# Reshaping an antibody Fv against a Natrialbaceae ester cyclase

The target is an ester cyclase from Natrialbaceae, and the sequence shown may be one domain of the protein. Its site combines an acidic helical face, a neighbouring strand and a partly hydrophobic loop. All structures and binding effects described here come from computation, and none has been measured in the lab.

Target: MITTPEENKEIVRKFPEEVISEQNIDLIDEIATEDVIDHHDTFGKTQGREALKETTEYLYEAFSGPSATVKDVVAESNRVAIRWSSRGIHEGEFMGFEPTGKAYVIEVTMFARMKDGKIAERWVLSDTLGMLQQFGVIEQPNS

Starting Fv: VH: QVQLQESGPGLVEPSGTLSLTCAVSGGSIERMTVWTWVRQTPGTGLEWIGEIDNHGITDYNPSLKSRVTISVDKSKNQFSLKLSSVIAADTAAYYCARNSRFNLFEGYWGQGTLVTVSS VL: DIQMTQSPSSLSASVGDRVSITCRASQNIRYNLNWYQQKPGKAPKLLINAFNLRASGVPSRVSGSGSGTDFTLTISSLQSEDFATYYCQQHNSEPYTFGQGTKVEIK

Modelled complex:
């Protein structure tokens, strides 16, 4: 199935708006290929929907009140680039740190390769260092 | 607490296959872990060989990729290394390790085992 | 491959000394750097994660700093158990590469 760039934008928007903001984990089965490749600055490289669900559910457990606001989406051919602002509260264990109760606000970017109307491969930068600094669990350089 | 132990033949003939097993005790495989092989020689120092995650997905050092296989046996809580077509330069201390996927907070290493490729 | 260059290759020091070891990456690795300590006949032991996070049980006299391409491991007051070889490792991109090591010897 070949999808237009506009259709691809709508598919990709579902990740921040529904998978993250509404915690709709099952939507991953509809918007990602079975063997989806994820390049994520927090989790490294994973492959498969089950791994993508596992890393996403880890975030659900670490943070409460997740909210992602899409800032920009562009698409051409089978590529989509999306930018969103993500916020929440650190109420579960994250990367070995006990919950701090502190809020975070970060900018997230994702570049996606589409196949048959689904995300086949993505590259995500989620500002993990910035989150850890906002939680106060690591020092901010030269502040 | 979590302990890793390498085992396997310490001597391998040239052109043969190096085969090692890493047994994990004192804990089970948890979500967000990767199982890693590293080797060390005076000539090349520490060299990352590759890793396998809890879903069975492997990543290998490109310099070794054509000769290396890492696999996991979840029922035995073990993972393994096979390196084919060995040469003298493959003589090294081989370590298994368990890391978090984050590679930020832990690295449990085995004691290491010396494997010599006889010439 | 990202090349990791440690400096110095060895140093001699006395108990109580402050020592610093540097590690330079051939390209930007952000915060993706670990430090390991290795004693003869033993596996490397993780000391520092993410350039400055101490692993469990690592004393406060051991600290890391830096980011990007230049990183430093500092031991503020050297103790007898600190005489060992130290390695940095990047985990920004495969293959994950190690520095050549720095041997810290008793003077």
């Amino acid at each position: 199935m070949i999808t237009t760039p506009e259709e691809n934008k709508e598919i990709v928007r579902k990740f921040p708006e529904e998978v993250i903001s509404e915690q709709n984990i099952d939507l991953i089965d509809e918007i990602a290929t079975e063997d989806v490749i994820d390049h994520h600055d927090t989790f490294g490289k994973t492959q498969g929907r089950e791994a993508l669900k596992e890393t996403t559910e880890y975030l659900y457990e670490a943070f409460s009140g997740p909210s992602a606001t899409v800032k920009d989406v562009v698409a051409e051919s089978n590529r989509v680039a999306i930018r969103w602002s993500s916020r929440g509260i650190h109420e579960g264990e994250f990367m070995g740190f006990e919950p701090t109760g502190k809020a975070y606000v970060i900018e997230v970017t994702m570049f996606a390769r589409m196949k048959d109307g689904k995300i086949a491969e993505r590259w995500v930068l989620s500002d993990t260092l910035g989150m850890l600094q906002q939680f106060g669990v690591i020092e901010q350089p030269n502040s | 607490q979590v302990q890793l132990q390498e085992s396997g033949p310490g001597l391998v003939e040239p052109s043969g296959t190096l085969s090692l097993t890493c047994a994990v005790s004192g804990g089970s495989i948890e979500r967000m872990t990767v199982w890693t092989w590293v080797r060390q020689t005076p000539g090349t120092g520490l060299e990352w060989i590759g890793e396998i995650d809890n879903h069975g997905i492997t990543d290998y050092n490109p310099s070794l990729k054509s000769r290396v296989t890492i696999s996991v046996d979840k029922s035995k809580n073990q993972f393994s290394l096979k390196l084919s077509s060995v040469i003298a330069a493959d003589t090294a201390a081989y370590y298994c390790a368990r890391n978090s996927r984050f590679n930020l907070f832990e690295g449990y290493w085995g004691q290491g085992t010396l494997v010599t490729v006889s010439s | 491959d990202i090349q990791m260059t440690q400096s110095p290759s060895s140093l001699s020091a006395s108990v109580g000394d402050r020592v610093s070891i540097t590690c330079r990456a051939s390209q930007n690795i952000r915060y993706n750097l670990n430090w390991y300590q290795q004693k003869p006949g033993k596996a490397p032991k993780l000391l520092i994660n993410a350039f400055n996070l101490r692993a469990s049980g690592v004393p406060s006299r051991v600290s890391g700093s830096g980011s990007g391409t230049d990183f430093t491991l500092t031991i503020s007051s050297l103790q007898s158990e600190d005489f060992a070889t130290y390695y940095c490792q990047q985990h920004n991109s495969e293959p994950y590469t190690f520095g050549q090591g720095t041997k810290v010897e008793i003077k």

Numbering runs sequentially along each chain, without an antibody scheme. Binder residues are marked heavy or light, and unmarked residues belong to the target.

At the start, heavy R31, M32, N54 and H55 gather around E54 on the helix. In CDR-H3, heavy R101 hydrogen-bonds to the strand backbone at F43 and K45, while heavy F102 lies against T42, F43, Y58 and M95. The light chain reaches F97, L129 and I138.

## Step 1: heavy N54R, light Y31N+N52H

With heavy N54R and light Y31N+N52H, the design scores level with the start, which remains the running best. Heavy R54 turns a hydrogen bond to E54 into a salt bridge, but the smaller light N31 only grazes L129, and light H52 loses a faint contact with E139. The gain and losses may cancel.

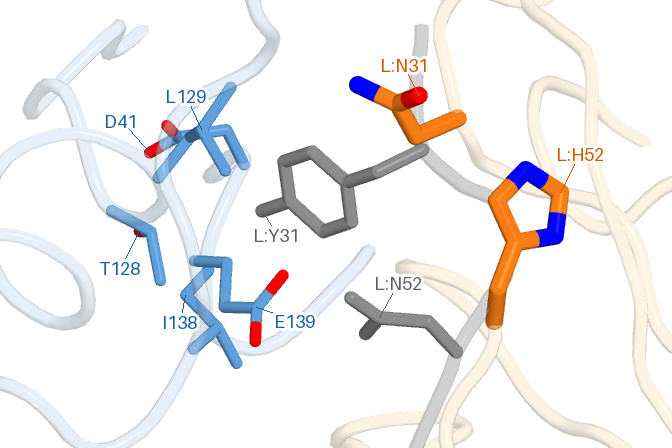
Light Y31N+N52H near D41, T128, L129, I138 and E139, with old side chains gray, new ones orange and target residues blue. Dashes in these pictures mark polar contacts in a single prediction; only those that persist from model to model count as bonds in the text.

## Step 2: heavy M32E+H55K+R101W

Heavy M32E+H55K+R101W is predicted to diminish binding sharply, and the Fv has no reliable placement. Heavy M32 had packed against F43, E54, T55 and Y58, an awkward setting for a carboxylate. Heavy H55 loses the ring that lay on the helix, and tryptophan is unlikely to reproduce the backbone bonds of heavy R101. Any of these could be responsible.

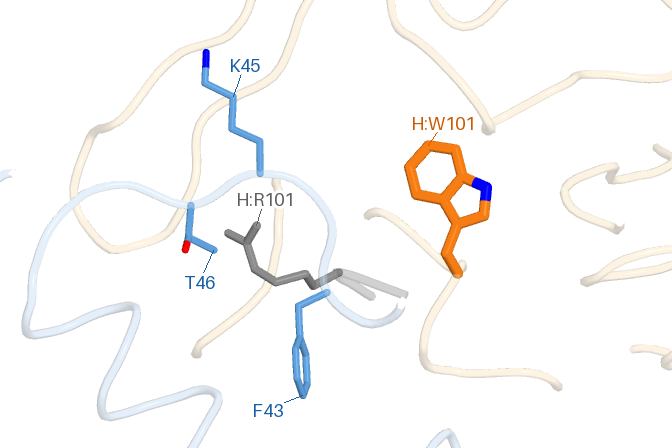
Heavy R101W, laid onto the earlier pose, beside F43, K45 and T46.

## Step 3: heavy I57V+S100N, light N32K

The modelled interface improves with heavy I57V+S100N and light N32K, making this the running best. Light N32 had no stable contact, whereas the longer, positive lysine forms a salt bridge with D41 and a hydrogen bond to its backbone. Light R30 now pairs with D41 too. Heavy V57 still rests on Q47, and heavy position 100 stays off the target. The D41 anchor is the likeliest explanation, though it is not tested alone.

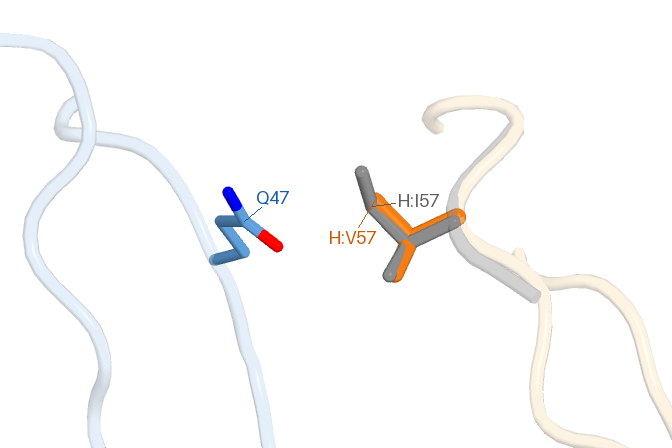
Heavy I57V next to Q47.

## Step 4: heavy H55N, light A50F+N52F

Heavy H55N with light A50F+N52F is about as likely to bind as the running best, by the model, and is not kept. Heavy N55 preserves the hydrogen bond to E54 but gives up histidine's packing on E50, A51 and E54. Light F50 reaches M95, and light F52 covers L129, I138 and P141, where the old residues made only glancing contact. This added hydrophobic surface may just offset the loss on the helix.

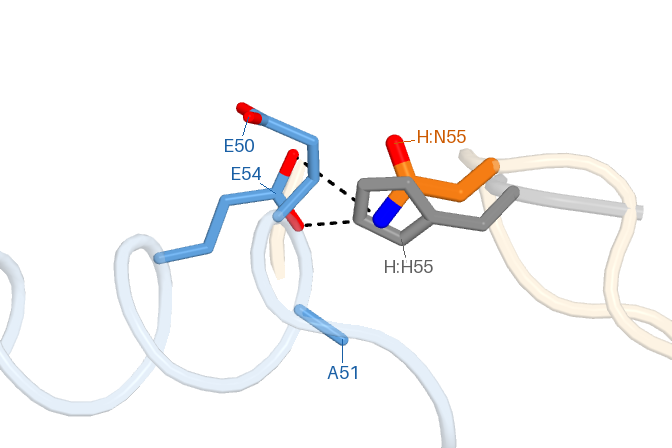
Heavy H55N against E50, A51 and E54.

## Step 5: heavy R31Y+N54Q+F102Y

Heavy R31Y+N54Q+F102Y leaves predicted binding essentially unchanged, so the running best stands. Heavy Y31 loses arginine's packing on E54 and salt bridge to E61, while heavy Q54 keeps the hydrogen bond to E54. Heavy Y102 stays on F43 and Y58, trading T42 and M95 contacts for hydrogen bonds from its backbone to Y58 and G96. A second aromatic residue evidently fits here, at least in this combination.

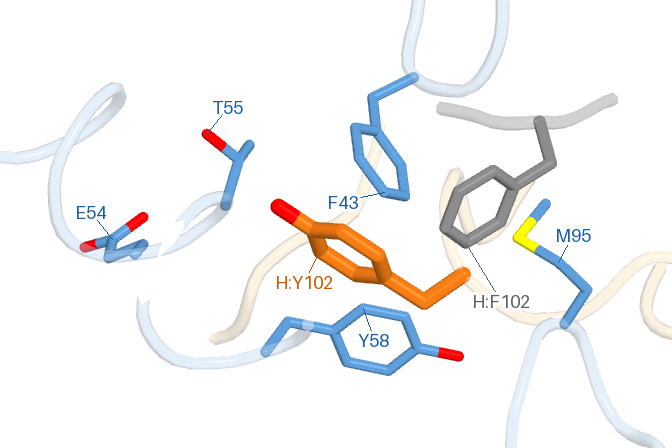
Heavy F102Y among F43, E54, T55, Y58 and M95, with the old binder laid onto the new pose.

## Step 6: heavy R101V, light R30G+Y31W

The variant carrying heavy R101V and light R30G+Y31W scores below the running best. Valine still touches F43 but cannot make arginine's hydrogen bond to the K45 backbone, and light G30 forfeits the salt bridge to D41. Light W31 adds T128 to its L129 contact, apparently too little to replace two polar anchors.

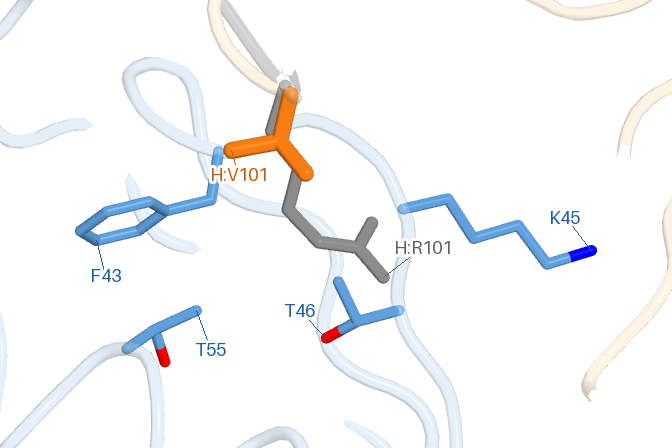
Heavy R101V beside F43, K45, T46 and T55.

## Step 7: heavy H55F+L104I+G107D

Heavy H55F+L104I+G107D is predicted to boost binding and becomes the running best. Heavy F55 keeps the packing on E50, A51 and E54 without histidine's hydrogen bond, suggesting that a flat ring suffices on this patch. Heavy I104 reaches M95, which the leucine no longer held, while heavy position 107 remains out of contact.

The neighbours adjust as well. Heavy M32 moves from F43 and Y58 to A51, heavy N54 releases E54, and heavy F102 gains T55 and a bond from its backbone to Y58. No single mutation can be credited.

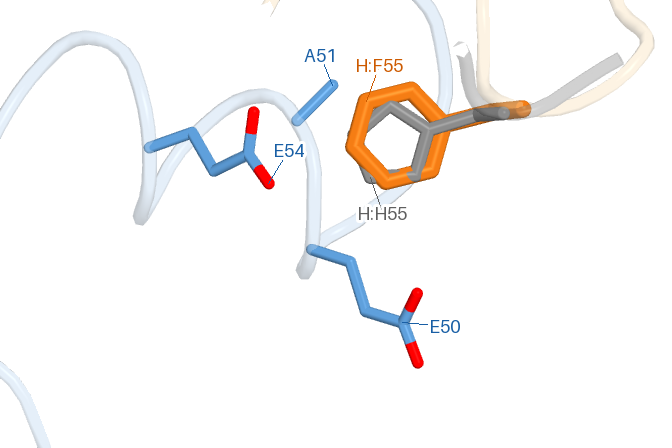
Heavy H55F against E50, A51 and E54.

## Step 8: heavy V57I+I104L+E106S

With heavy V57I+I104L+E106S, the modelled interface deteriorates badly. Heavy I57 only brushes Q47, heavy L104 leaves M95 for a slight contact with G44, and heavy F102 loses its recent gains at T55 and Y58. The first two mutations restore starting residues, which casts suspicion on heavy E106S. Neither residue at that position contacts the target, so any effect would presumably act through the shape of CDR-H3.

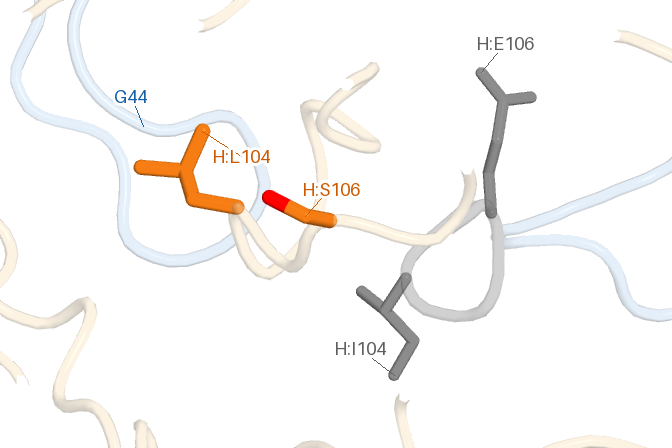
Heavy I104L+E106S near G44, with the old binder laid onto the new pose.

## Step 9: heavy M32G+G56E+N103D

Heavy M32G+G56E+N103D scores on a par with the running best and is set aside. Glycine gives up methionine's packing on A51, E54 and T55, but heavy F102 gains contact with E54 and a main-chain bond to G96, perhaps compensating. Heavy position 56 stays clear of the target, and heavy D103 skims M95 and G96 as the asparagine did.

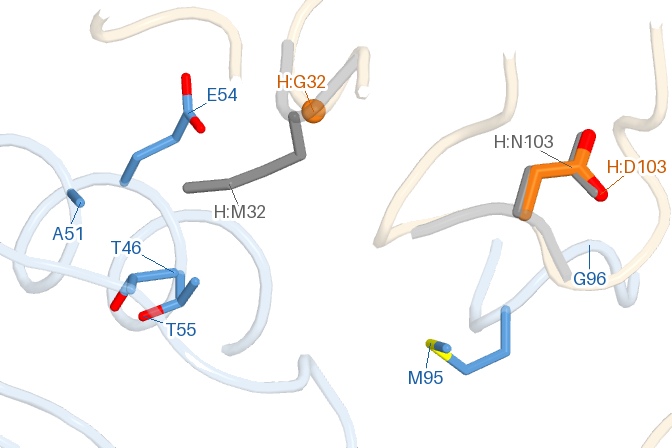
Heavy M32G+N103D with T46, A51, E54, T55, M95 and G96.

## Step 10: heavy M32G+W35Y, light H91F

Heavy M32G+W35Y with light H91F is more likely to bind, by the model, and takes over as the running best. Heavy G32 again sheds the methionine contacts, while heavy F102 gains E54, heavy R31 settles on Y58 and heavy N54 recovers its hydrogen bond to E54. Removing the side chain may let these neighbours approach the helix. Yet the same glycine brought no net gain in step 9, so its partners probably matter. Heavy position 35 and light position 91 touch the target neither before nor after, and contacts cannot explain their part.

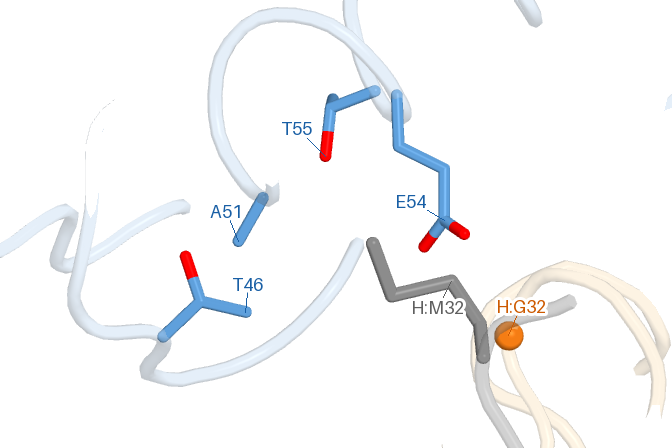
Heavy M32G near T46, A51, E54 and T55.

## Step 11: heavy R101E, light R30H+L53R

Predicted binding falls steeply with heavy R101E and light R30H+L53R, leaving no dependable pose. Glutamate cannot donate the hydrogen bonds that heavy R101 made to the F43 and K45 backbone. Light H30 is a poor substitute in the D41 salt bridge, and light R53 puts charge where leucine lay on I138. All three are plausible liabilities.

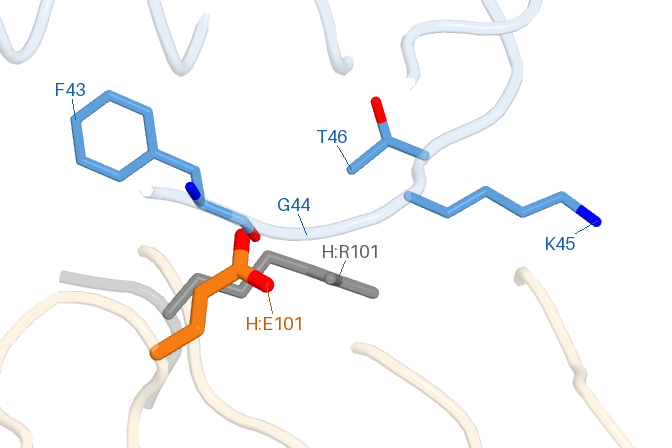
Heavy R101E, laid onto the earlier pose, beside F43, G44, K45 and T46.

## Step 12: heavy N54E+F102S+N103Y

Heavy N54E+F102S+N103Y scores far below the running best, and the complex cannot be modelled with confidence. Serine removes the ring that spanned F43, E54, T55 and Y58. Glutamate at heavy position 54 would face the target's like-charged E54 in place of a hydrogen-bond donor, and heavy Y103 may crowd G96, where asparagine had fitted.

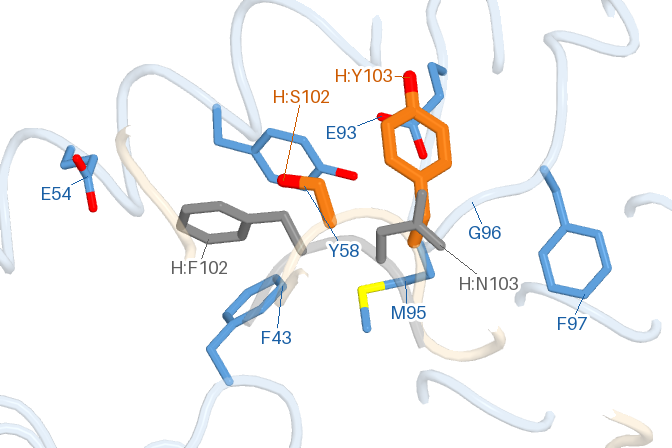
Heavy F102S+N103Y, laid onto the earlier pose, among F43, E54, Y58, E93, M95, G96 and F97.

## Step 13: heavy F55G+D59E+F102N

By the model, heavy F55G+D59E+F102N is much less likely to bind, and its position on the target is uncertain. Two rings go at once, heavy F55 from E50, A51 and E54, and heavy F102 from between the helix and F43. Their loss probably outweighs the conservative change to heavy D59, which was only just reaching K45.

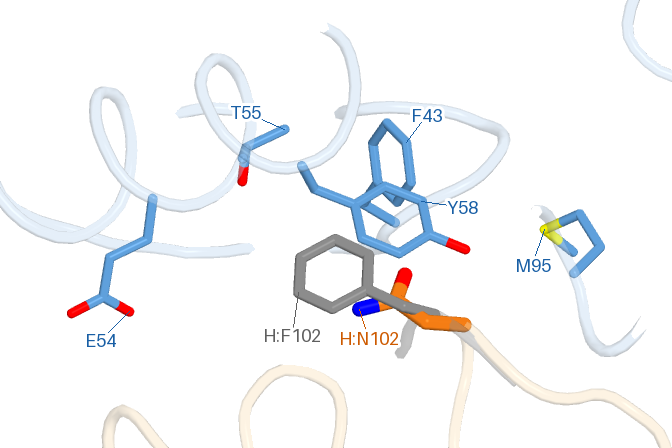
Heavy F102N with F43, E54, T55, Y58 and M95.

## Step 14: heavy R31H+R101V+F102Y

Heavy R31H+R101V+F102Y is predicted to diminish binding greatly, with no trustworthy pose. Histidine is shorter and less reliably charged than heavy R31, which bridged to E61, and valine removes the strand bonds of heavy R101. Step 5 tolerated heavy Y102 and the loss of heavy R31, whereas step 6 declined with heavy V101. That points toward the valine, perhaps compounded by the other mutations.

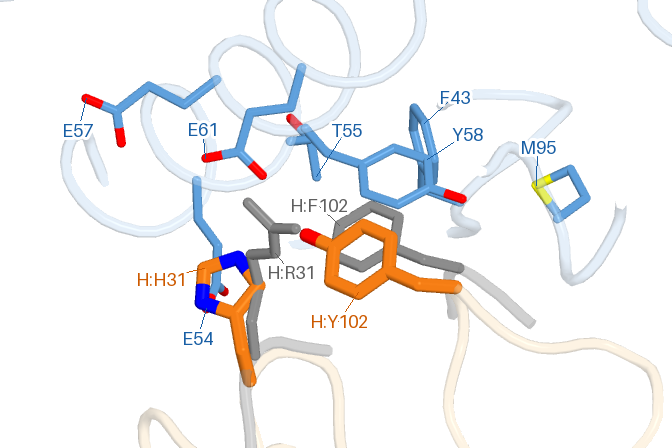
Heavy F102Y+R31H with F43, E54, T55, E57, Y58, E61 and M95.

## Step 15: heavy R101Y+F105H, light K32R

The modelled interface deteriorates markedly with heavy R101Y+F105H and light K32R. Heavy Y101 packs against F43, T46 and T55 and hydrogen-bonds to E54, but the bonds to the strand backbone are gone. Heavy H105 keeps G96 and loses F97, while light R32 abandons D41 for the H40 backbone. Heavy F102 and I104 also lose their main-chain bonds to M95. New contacts from light F51 to L129 and light E94 to K45 apparently fall well short of compensating.

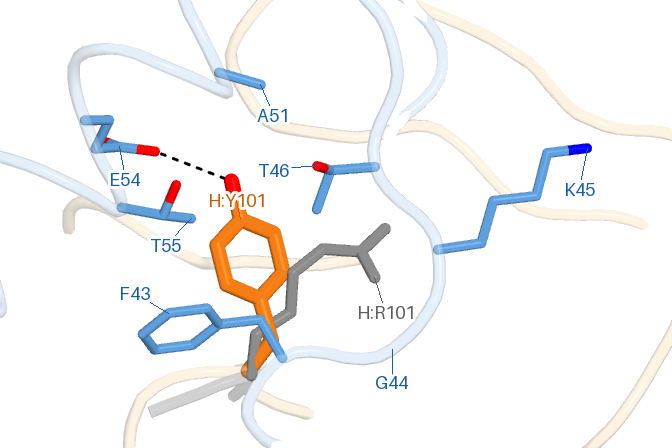
Heavy R101Y among F43, G44, K45, T46, A51, E54 and T55.

## The final design

The best design overall comes from step 10 and carries heavy M32G+W35Y+H55F+I57V+S100N+L104I+G107D and light N32K+H91F. It scores far above the start, with a confidently predicted interface.

Final Fv: VH: QVQLQESGPGLVEPSGTLSLTCAVSGGSIERGTVYTWVRQTPGTGLEWIGEIDNFGVTDYNPSLKSRVTISVDKSKNQFSLKLSSVIAADTAAYYCARNNRFNIFEDYWGQGTLVTVSS VL: DIQMTQSPSSLSASVGDRVSITCRASQNIRYKLNWYQQKPGKAPKLLINAFNLRASGVPSRVSGSGSGTDFTLTISSLQSEDFATYYCQQFNSEPYTFGQGTKVEIK

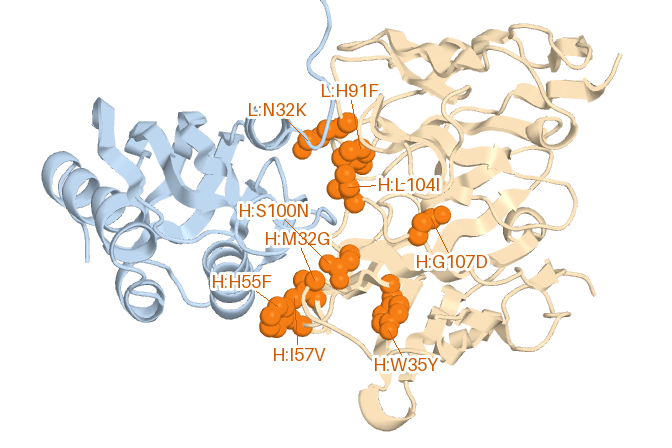
The final complex, with the target pale blue, the binder pale orange and side chains that differ from the start as orange spheres.

## What this target wants from a binder

The predictions favor a CDR-H3 that links strand, helix and loop. Arginine at heavy 101 bonds to the F43 and K45 backbone, and every variant replacing it fares worse, though always alongside other mutations. Heavy 102 suits an aromatic ring against F43 and Y58, with phenylalanine the best supported. Hydrophobic heavy I104 and F105 cover M95, G96 and F97.

On the helix, the model favors a ring at heavy 55, a hydrogen-bond donor at heavy 54 and arginine at heavy 31 facing E61, although that salt bridge appears replaceable. Heavy 32 needs no side chain. In the light chain, R30, Y31 and K32 converge on D41, and light L53 supplies a hydrophobic contact with I138.

The predictions argue against acidic residues facing E54 or the strand backbone, small polar residues at heavy 102, and trading the D41 salt bridges or strand hydrogen bonds for extra packing. Positions without target contact, such as heavy E106, also deserve care, since they may shape the loops that form the interface.